# A nanobody against an anti-anti-sigma regulatory factor

The target is an anti-anti-sigma regulatory factor from Micromonosporaceae, or possibly one domain of it: MPQTSDRQPSLVDIERGDDGTLVVVPHGTVGAEHAGPLRRILVQAFRRERPSLVILDLADVAAVDPINLGTLIAAGEIAADQRVPIYYDNPPPILAGQLAAAGIPHQHVRTTDS

The starting nanobody is: QVQLVESGGGLVQPGGSLRLSCAASGFTFKDYRMNWYRQVPGQGLEWVTSINVEGKANYADSVKGRFTVSRDNPKSTVSLQMNSLKPEDTGVYYCMARRPLYPQDYHWGQGTQVTVSS

Structure prediction before any mutation:
């Protein structure tokens, strides 16, 4: 099968703050097309940028496939190993359940309660 | 006080068009990412589209090519042009403002009803 190696859609946005905050914003149904961009962003963050805080903003996420769920969980494991704070913000209910089932501590998952 | 007020909903036949508007006040609109969600009867809240502070848009697969989001920073307004409407687009449409770098700083509108029916 031919490889589609370049022109990735803007399905994952990045926000960088002056204080070292990194926010990663995947959009839509997070599937095969997101896997490369999401992994590259997170690898770059933990190996090179060394942010002071990572936030995975999940408000625009409709669903996450198993590969990308694994990437999100691995980010939490790497952040813990490097003592970088990480949060999973605004996940839809099914994704919040998947993160909890995978052992992501509830204090790392943030929702807006009114 | 922060307010988001949606308007432009209504009843339209399949294949028709509507333009939704969301008027924002009480915060620095140009610094916020703007979003549209919809609540379809019997289903959960569904993300429809977002437009970032630089004007770059993202769309759910179900609306791509039919819906266009835009923002007018001087007027503190985000709009959603909805073309080729289908019965499955029926729902309550909400705008939401989210501050970059602070994903816990967001505000919801009250919603506007869109009904696509013969």
């Amino acid at each position: 099968m031919p490889q589609t190696s370049d022109r990735q859609p803007s399905l994952v946005d990045i926000e960088r703050g002056d204080d070292g905050t990194l926010v990663v914003v995947p959009h839509g149904t997070v599937g095969a097309e997101h896997a490369g961009p999401l992994r590259r962003i997170l690898v770059q963050a933990f190996r090179r940028e060394r942010p002071s805080l990572v936030i995975l903003d999940l408000a625009d996420v409709a669903a996450v496939d198993p590969i990308n769920l694994g990437t999100l969980i691995a980010a939490g494991e790497i952040a813990a190993d490097q003592r970088v704070p990480i949060y999973y913000d605004n996940p839809p209910p099914i994704l919040a359940g998947q993160l909890a089932a995978a052992g992501i501590p509830h204090q790392h998952v943030r929702t807006t309660d009114s | 006080q922060v307010q988001l007020v949606e308007s432009g909903g209504g009843l339209v036949q399949p294949g028709g068009s509507l333009r939704l508007s969301c008027a924002a006040s009480g915060f620095t609109f140009k610094d916020y990412r703007m979003n549209w969600y919809r609540q379809v009867p019997g289903q959960g809240l569904e993300w429809v589209t977002s437009i970032n502070v630089e004007g770059k848009a993202n769309y759910a697969d179900s609306v791509k090519g039919r819906f266009t989001v835009s923002r007018d920073n001087p007027k503190s307004t985000v709009s959603l042009q909805m073309n080729s409407l289908k019965p499955e687009d029926t729902g309550v449409y909400y705008c939401m403002a989210r501050r970059p770098l602070y994903p816990q700083d967001y505000h919801w509108g009250q919603g506007t009803q869109v009904t696509v029916s013969s």

Numbering runs sequentially along each chain, without antibody conventions. Every structure and binding outcome here is predicted by computation, and none is measured.

The site spans several target strands and loops, where acidic D13, E15, D57, D60 and D89 lie among nonpolar V23, V25 and I55. The binder meets it with all three CDR loops and framework residues Y37 and W47. Each design alters the current lead, initially the starting nanobody.

## CDR3 and CDR2 at the edges of the site

The first design is L101W. In CDR3, L101 packs against target E15, R16 and G17, and its backbone hydrogen-bonds to E15. We'd expect this variant to bind far more weakly than the current lead. No reliable pose emerges, perhaps because the large indole fits poorly against this strand.

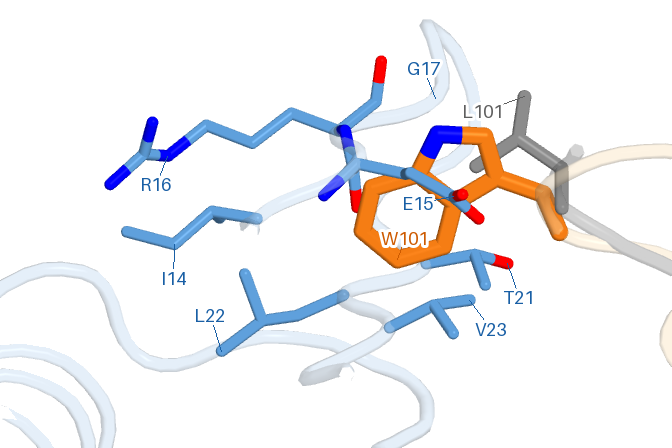
L101W overlaid on the earlier pose near target E15, R16 and G17, with the old side chain gray, the new one orange and target residues blue. Each close-up shows one of several predicted models, with close polar atoms joined by dashes; some don't hold up in repeat predictions, and the text doesn't count them.

L101M puts a flexible, unbranched chain on the same three target residues. Under this change, predicted binding is much worse. Methionine keeps leucine's contacts and also reaches target T21 and V23, so the contacts don't explain the loss.

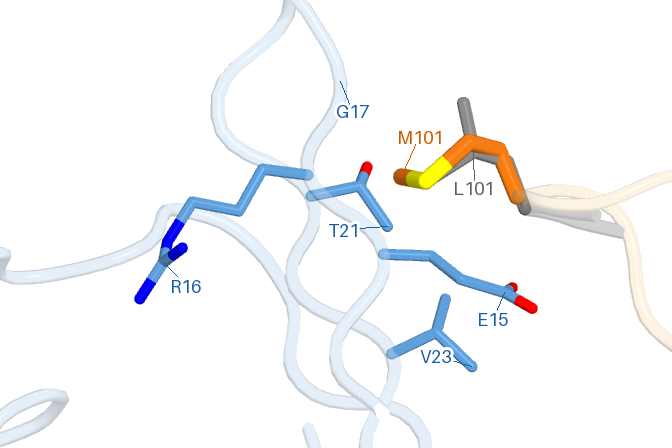
L101M beside target E15, R16, G17, T21 and V23.

N58Y changes a CDR2 asparagine that rests against target H27. Its predicted affinity exceeds that of the current lead, and it is carried forward. Tyrosine covers target L11 and D13 as well as H27, while binder N52 gains a hydrogen bond to D13 and the salt bridges rearrange. The broad ring probably buries surface that asparagine cannot reach.

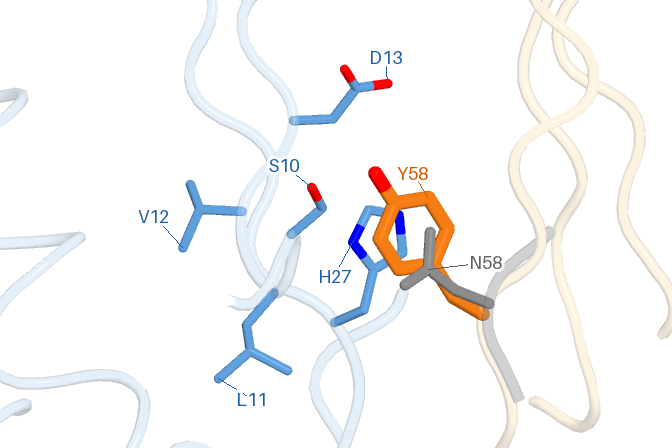
N58Y beside target L11, D13 and H27.

## The acidic face and the CDR3 loop

The next design combines R33A, S50N and Y58A. In CDR1, R33 forms salt bridges with target E15 and D57 and lies against V25. In CDR2, S50 hydrogen-bonds to target D60, and Y58 covers L11, D13 and H27. For predicted binding, the combination is highly detrimental, and no dependable pose is found. Losing both a charge and a ring could be costly, but their effects cannot be separated from that of S50N.

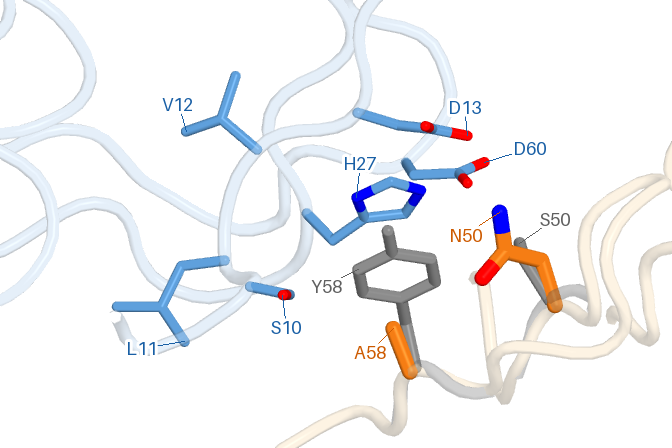
Y58A and S50N overlaid on the earlier pose near target L11, D13, H27 and D60.

L101F, P103A and Y106Q all fall in CDR3. L101 lies along target E15 to G17, and Y106 against T112. P103 packs against target I55, D57 and D89, with a backbone hydrogen bond to N90. This variant is predicted to bind less avidly than the current lead. F101 leaves E15 and reaches T21 and V23, A103 retains only D89, and Q106 stays on T112. The lost contacts may matter, though no one change can be blamed.

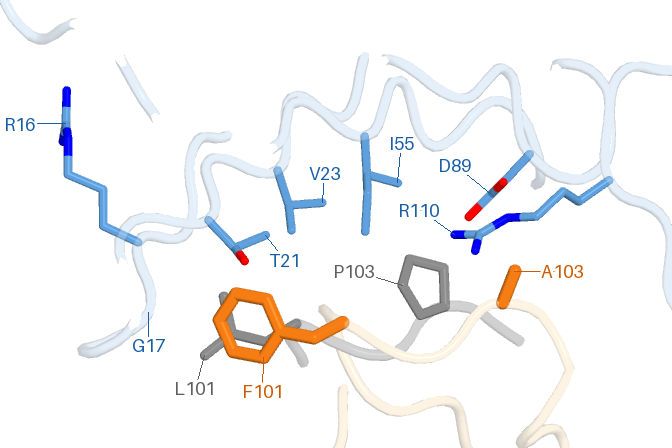
L101F and P103A near target R16, G17, V23, I55 and D89.

R33N alone replaces the arginine that pairs with target E15 and D57. We'd expect binding to be much weaker than the current lead's. The model cannot place the binder with confidence, plausibly because a short, neutral amide cannot supply the salt bridges.

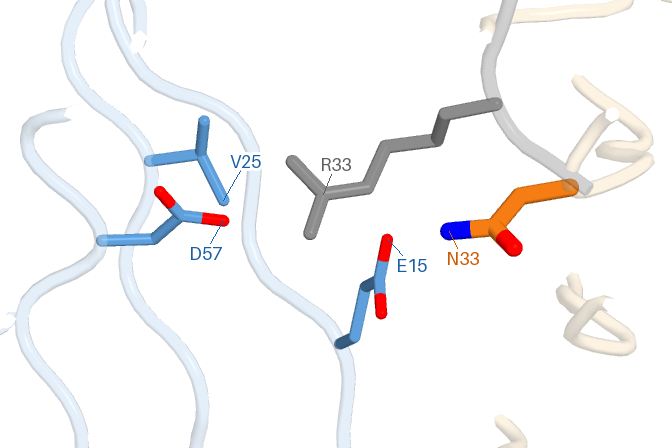
R33N near target E15, V25 and D57.

P100A replaces a CDR3 proline that only grazes target E15. Under this change, predicted binding is better, and it joins the current lead. Alanine also just brushes E15. Elsewhere, binder R33 gains packing against E15, P103 loses contact with D89, and binder D61 comes near the like-charged target E33. These shifts don't clearly explain the gain; removing proline's ring may let the loop settle more comfortably.

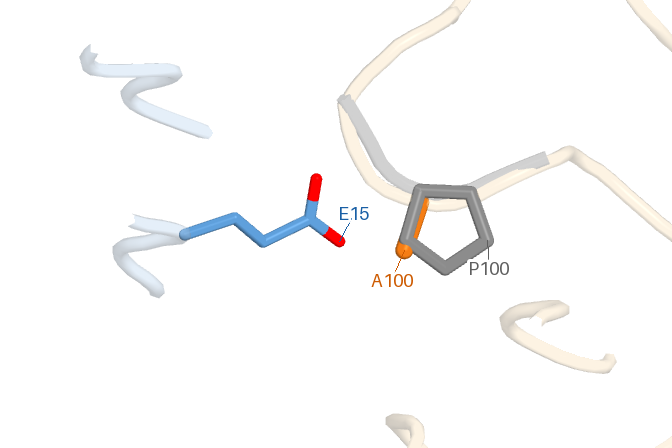
P100A beside target E15.

Y106Q now appears by itself, replacing the ring that rests on target T112. Its predicted affinity trails that of the current lead. Glutamine still touches T112, while binder R33 trades its salt bridge with D57 for one with D13, and Y58 loses L11. The smaller side chain may support this edge less well in this version of the loop.

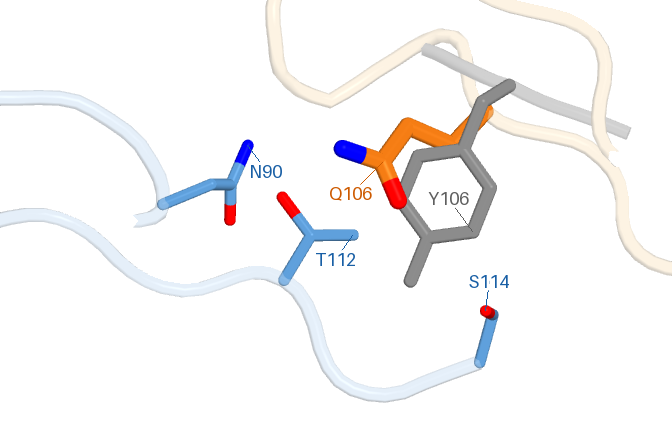
Y106Q near target N90, T112 and S114.

R33E reverses the charge of the residue that pairs with target E15 and D57 and covers V25. For predicted binding, this is severely detrimental. No convincing pose remains. Together with R33N, this suggests that the surrounding carboxylates need a positive partner, and glutamate would add repulsion.

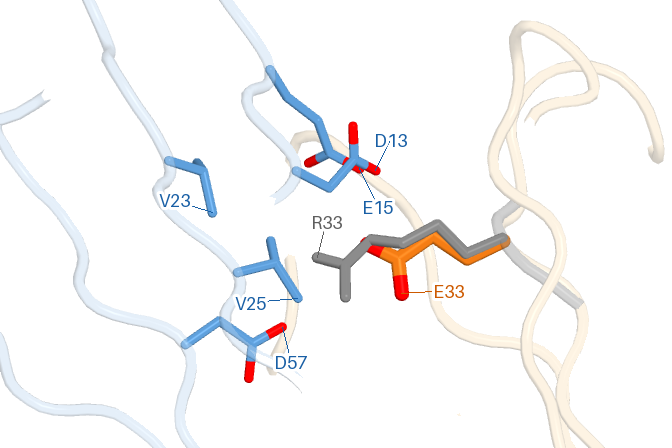
R33E overlaid on the earlier pose near target D13, E15, V25 and D57.

L101W returns, now alongside Y58 and A100, with leucine again lying along target E15 to G17. The variant is expected to bind far less avidly than the current lead. This time it has a pose, keeping the backbone hydrogen bond to E15 but packing only against R16 and G17. Leucine's compact, branched shape may simply fit better than either tryptophan or methionine.

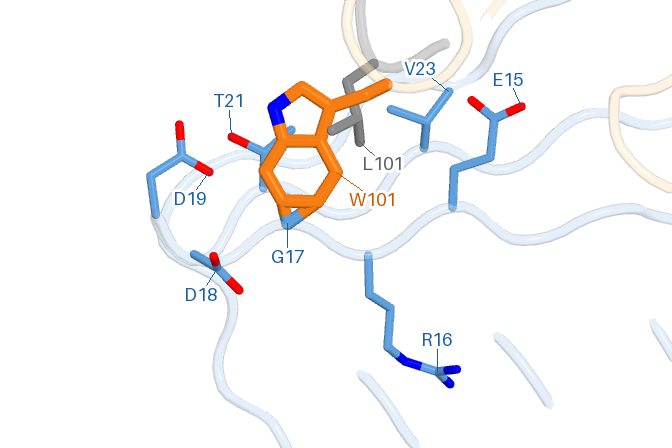
L101W beside target E15, R16 and G17.

## CDR3 toward the target's C-terminal end

R99N, Q104L and Y106Q come together. R99 has no lasting target contact, Q104 packs against target D89 and R110 and hydrogen-bonds to N90, and Y106 rests on T112. We'd expect stronger binding than the current lead's, and all three changes are kept.

N99 still has no stable contact. L104 packs against target D89, R110 and T111, and both its backbone and Q106 hydrogen-bond to T112. Closer attachment to this segment may outweigh the loss of L101's backbone bond and the approach of binder E54 to target E15. Since Y106Q alone is predicted to be unfavorable, its companions presumably compensate or change its setting, but neither is tested alone.

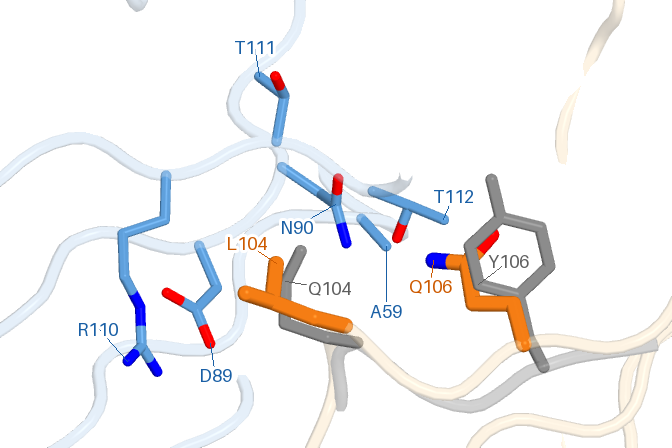
Q104L and Y106Q near target D89, N90, R110, T111 and T112.

P103D replaces the proline seated on target I55, D57 and D89, whose backbone bonds to N90. Under this change, predicted binding is far worse, with no trustworthy pose. Aspartate would bring negative charge between two target carboxylates and remove a ring that probably shapes the loop.

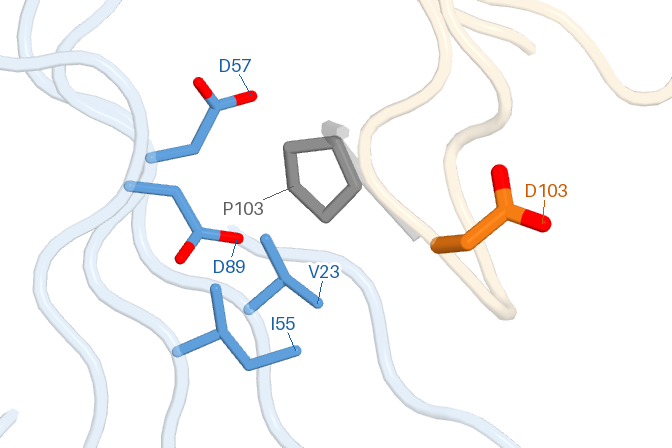
P103D overlaid on the earlier pose near target V23, I55, D57 and D89.

## CDR2 and CDR3 across the site

Y58G, Y102H and L104Y make up the next design. Y58 hydrogen-bonds to target D13 and packs against D13 and H27, Y102 skims D19, and L104 contacts D89 and R110 to T112. The predicted affinity falls far below the current lead's. G58 hardly reaches H27, H102 has no persistent contact, and Y104 keeps D89 and R110 but loses T111 and T112. Both ends of the interface lose contacts, so the cost may be shared.

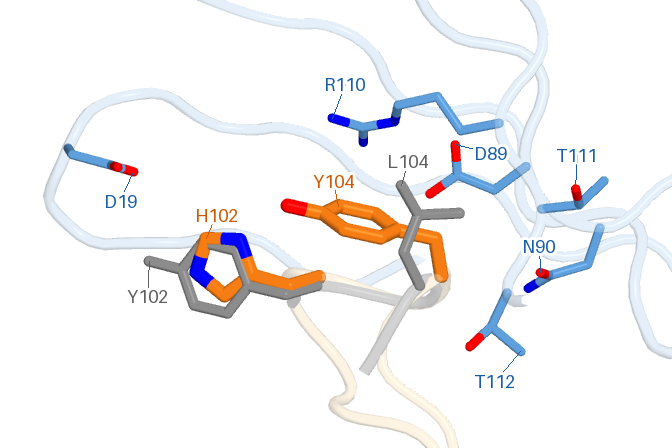
L104Y and Y102H near target D19, D89, R110, T111 and T112.

S50R replaces the small serine that hydrogen-bonds to target D60. For predicted binding, it is strongly detrimental, and the binder finds no well-defined pose. Although its charge complements D60, arginine probably needs more room than this position offers.

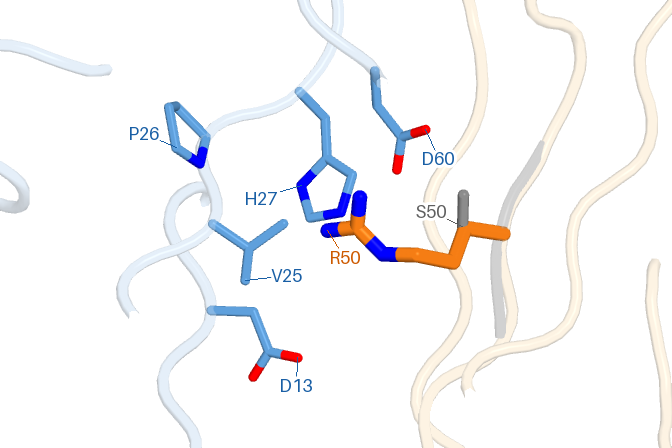
S50R overlaid on the earlier pose near target D13, V25, H27 and D60.

Y58R exchanges the ring on target D13 and H27 for a positive side chain. This variant is predicted to bind much less avidly than the current lead. It yields no reliable pose. With tyrosine outperforming both asparagine and arginine, a flat aromatic surface seems more useful here than charge.

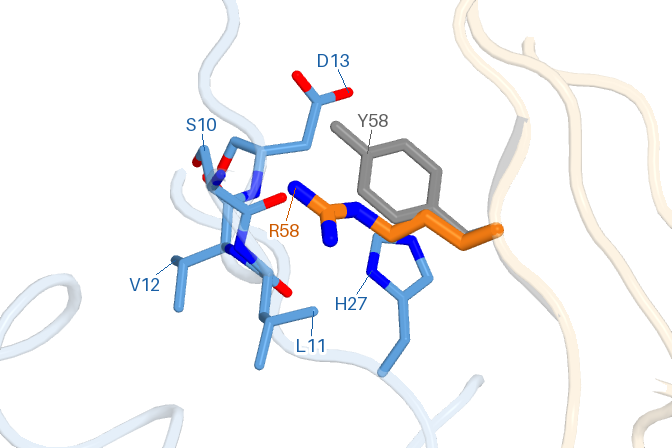
Y58R overlaid on the earlier pose near target L11, D13 and H27.

N52R, V53Q and L101Q are applied together. In CDR2, N52 hydrogen-bonds to and packs against target D13, while V53 grazes E15. L101 lies against target E15 and G17. We'd expect far weaker binding than the current lead's. The model settles on no clear pose. Crowding near D13 and a polar replacement for leucine are both possible causes.

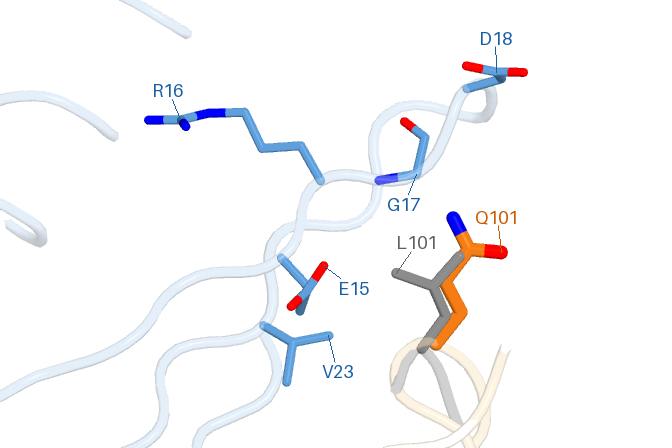
L101Q overlaid on the earlier pose near target E15, R16 and G17.

R98Y, L101N and Q106V change three CDR3 contacts. R98 forms salt bridges with target D57 and D60 and touches A59, L101 rests on E15 and G17, and Q106 hydrogen-bonds to T112. Under these changes, predicted binding is much worse, again without a dependable pose. The design removes a positive charge, a nonpolar contact and a hydrogen-bonding amide, and any of these could contribute.

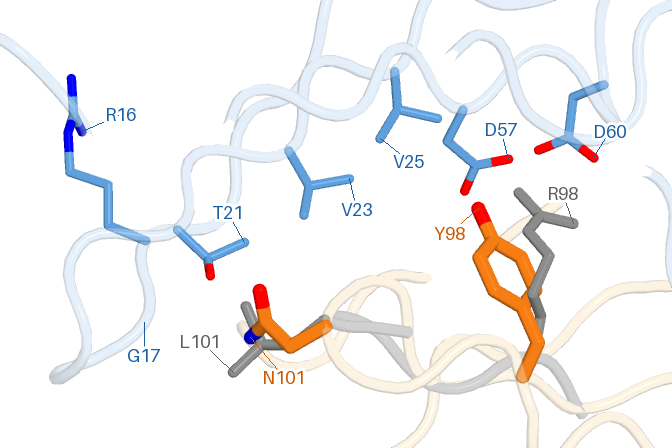
R98Y and L101N overlaid on the earlier pose near target R16, G17, D57 and D60.

## What this target wants from a binder

The best design carries N58Y, R99N, P100A, Q104L and Y106Q. Its modelled interface is confident, and it is predicted to bind far better than the starting nanobody.

Its sequence is: QVQLVESGGGLVQPGGSLRLSCAASGFTFKDYRMNWYRQVPGQGLEWVTSINVEGKAYYADSVKGRFTVSRDNPKSTVSLQMNSLKPEDTGVYYCMARNALYPLDQHWGQGTQVTVSS

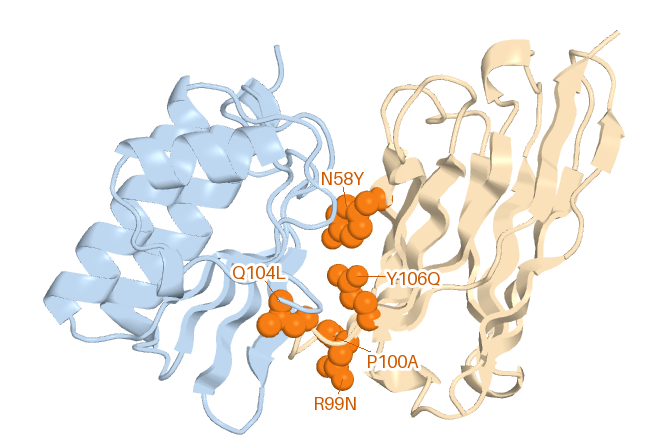
The whole final complex, with the target pale blue, the binder pale orange and side chains that differ from the start as orange spheres.

The predictions favor positive charge at particular positions over the acidic face. Binder R33 pairs with target D13 in the best design, and R98 with D57 and D60, although R98 is never changed alone. Around these, binder Y37 and the small S50 hydrogen-bond to target D60, W47 covers H27, G28 and D60, and N52 bonds to D13. Position 58 does best with tyrosine against target D13 and H27.

In CDR3, the predictions favor alanine over proline at 100, leucine at 101 against target E15 and G17, and proline at 103 over I55, D57 and D89. Binder L104 and Q106 hold the target's C-terminal segment, but are supported only as a set with N99.

The predictions argue against removing or reversing the charge at 33, placing an acid at 103, and substituting methionine or tryptophan at 101. They also disfavor arginine at 50 or 58, where fit appears to matter more than matching the target's negative charge.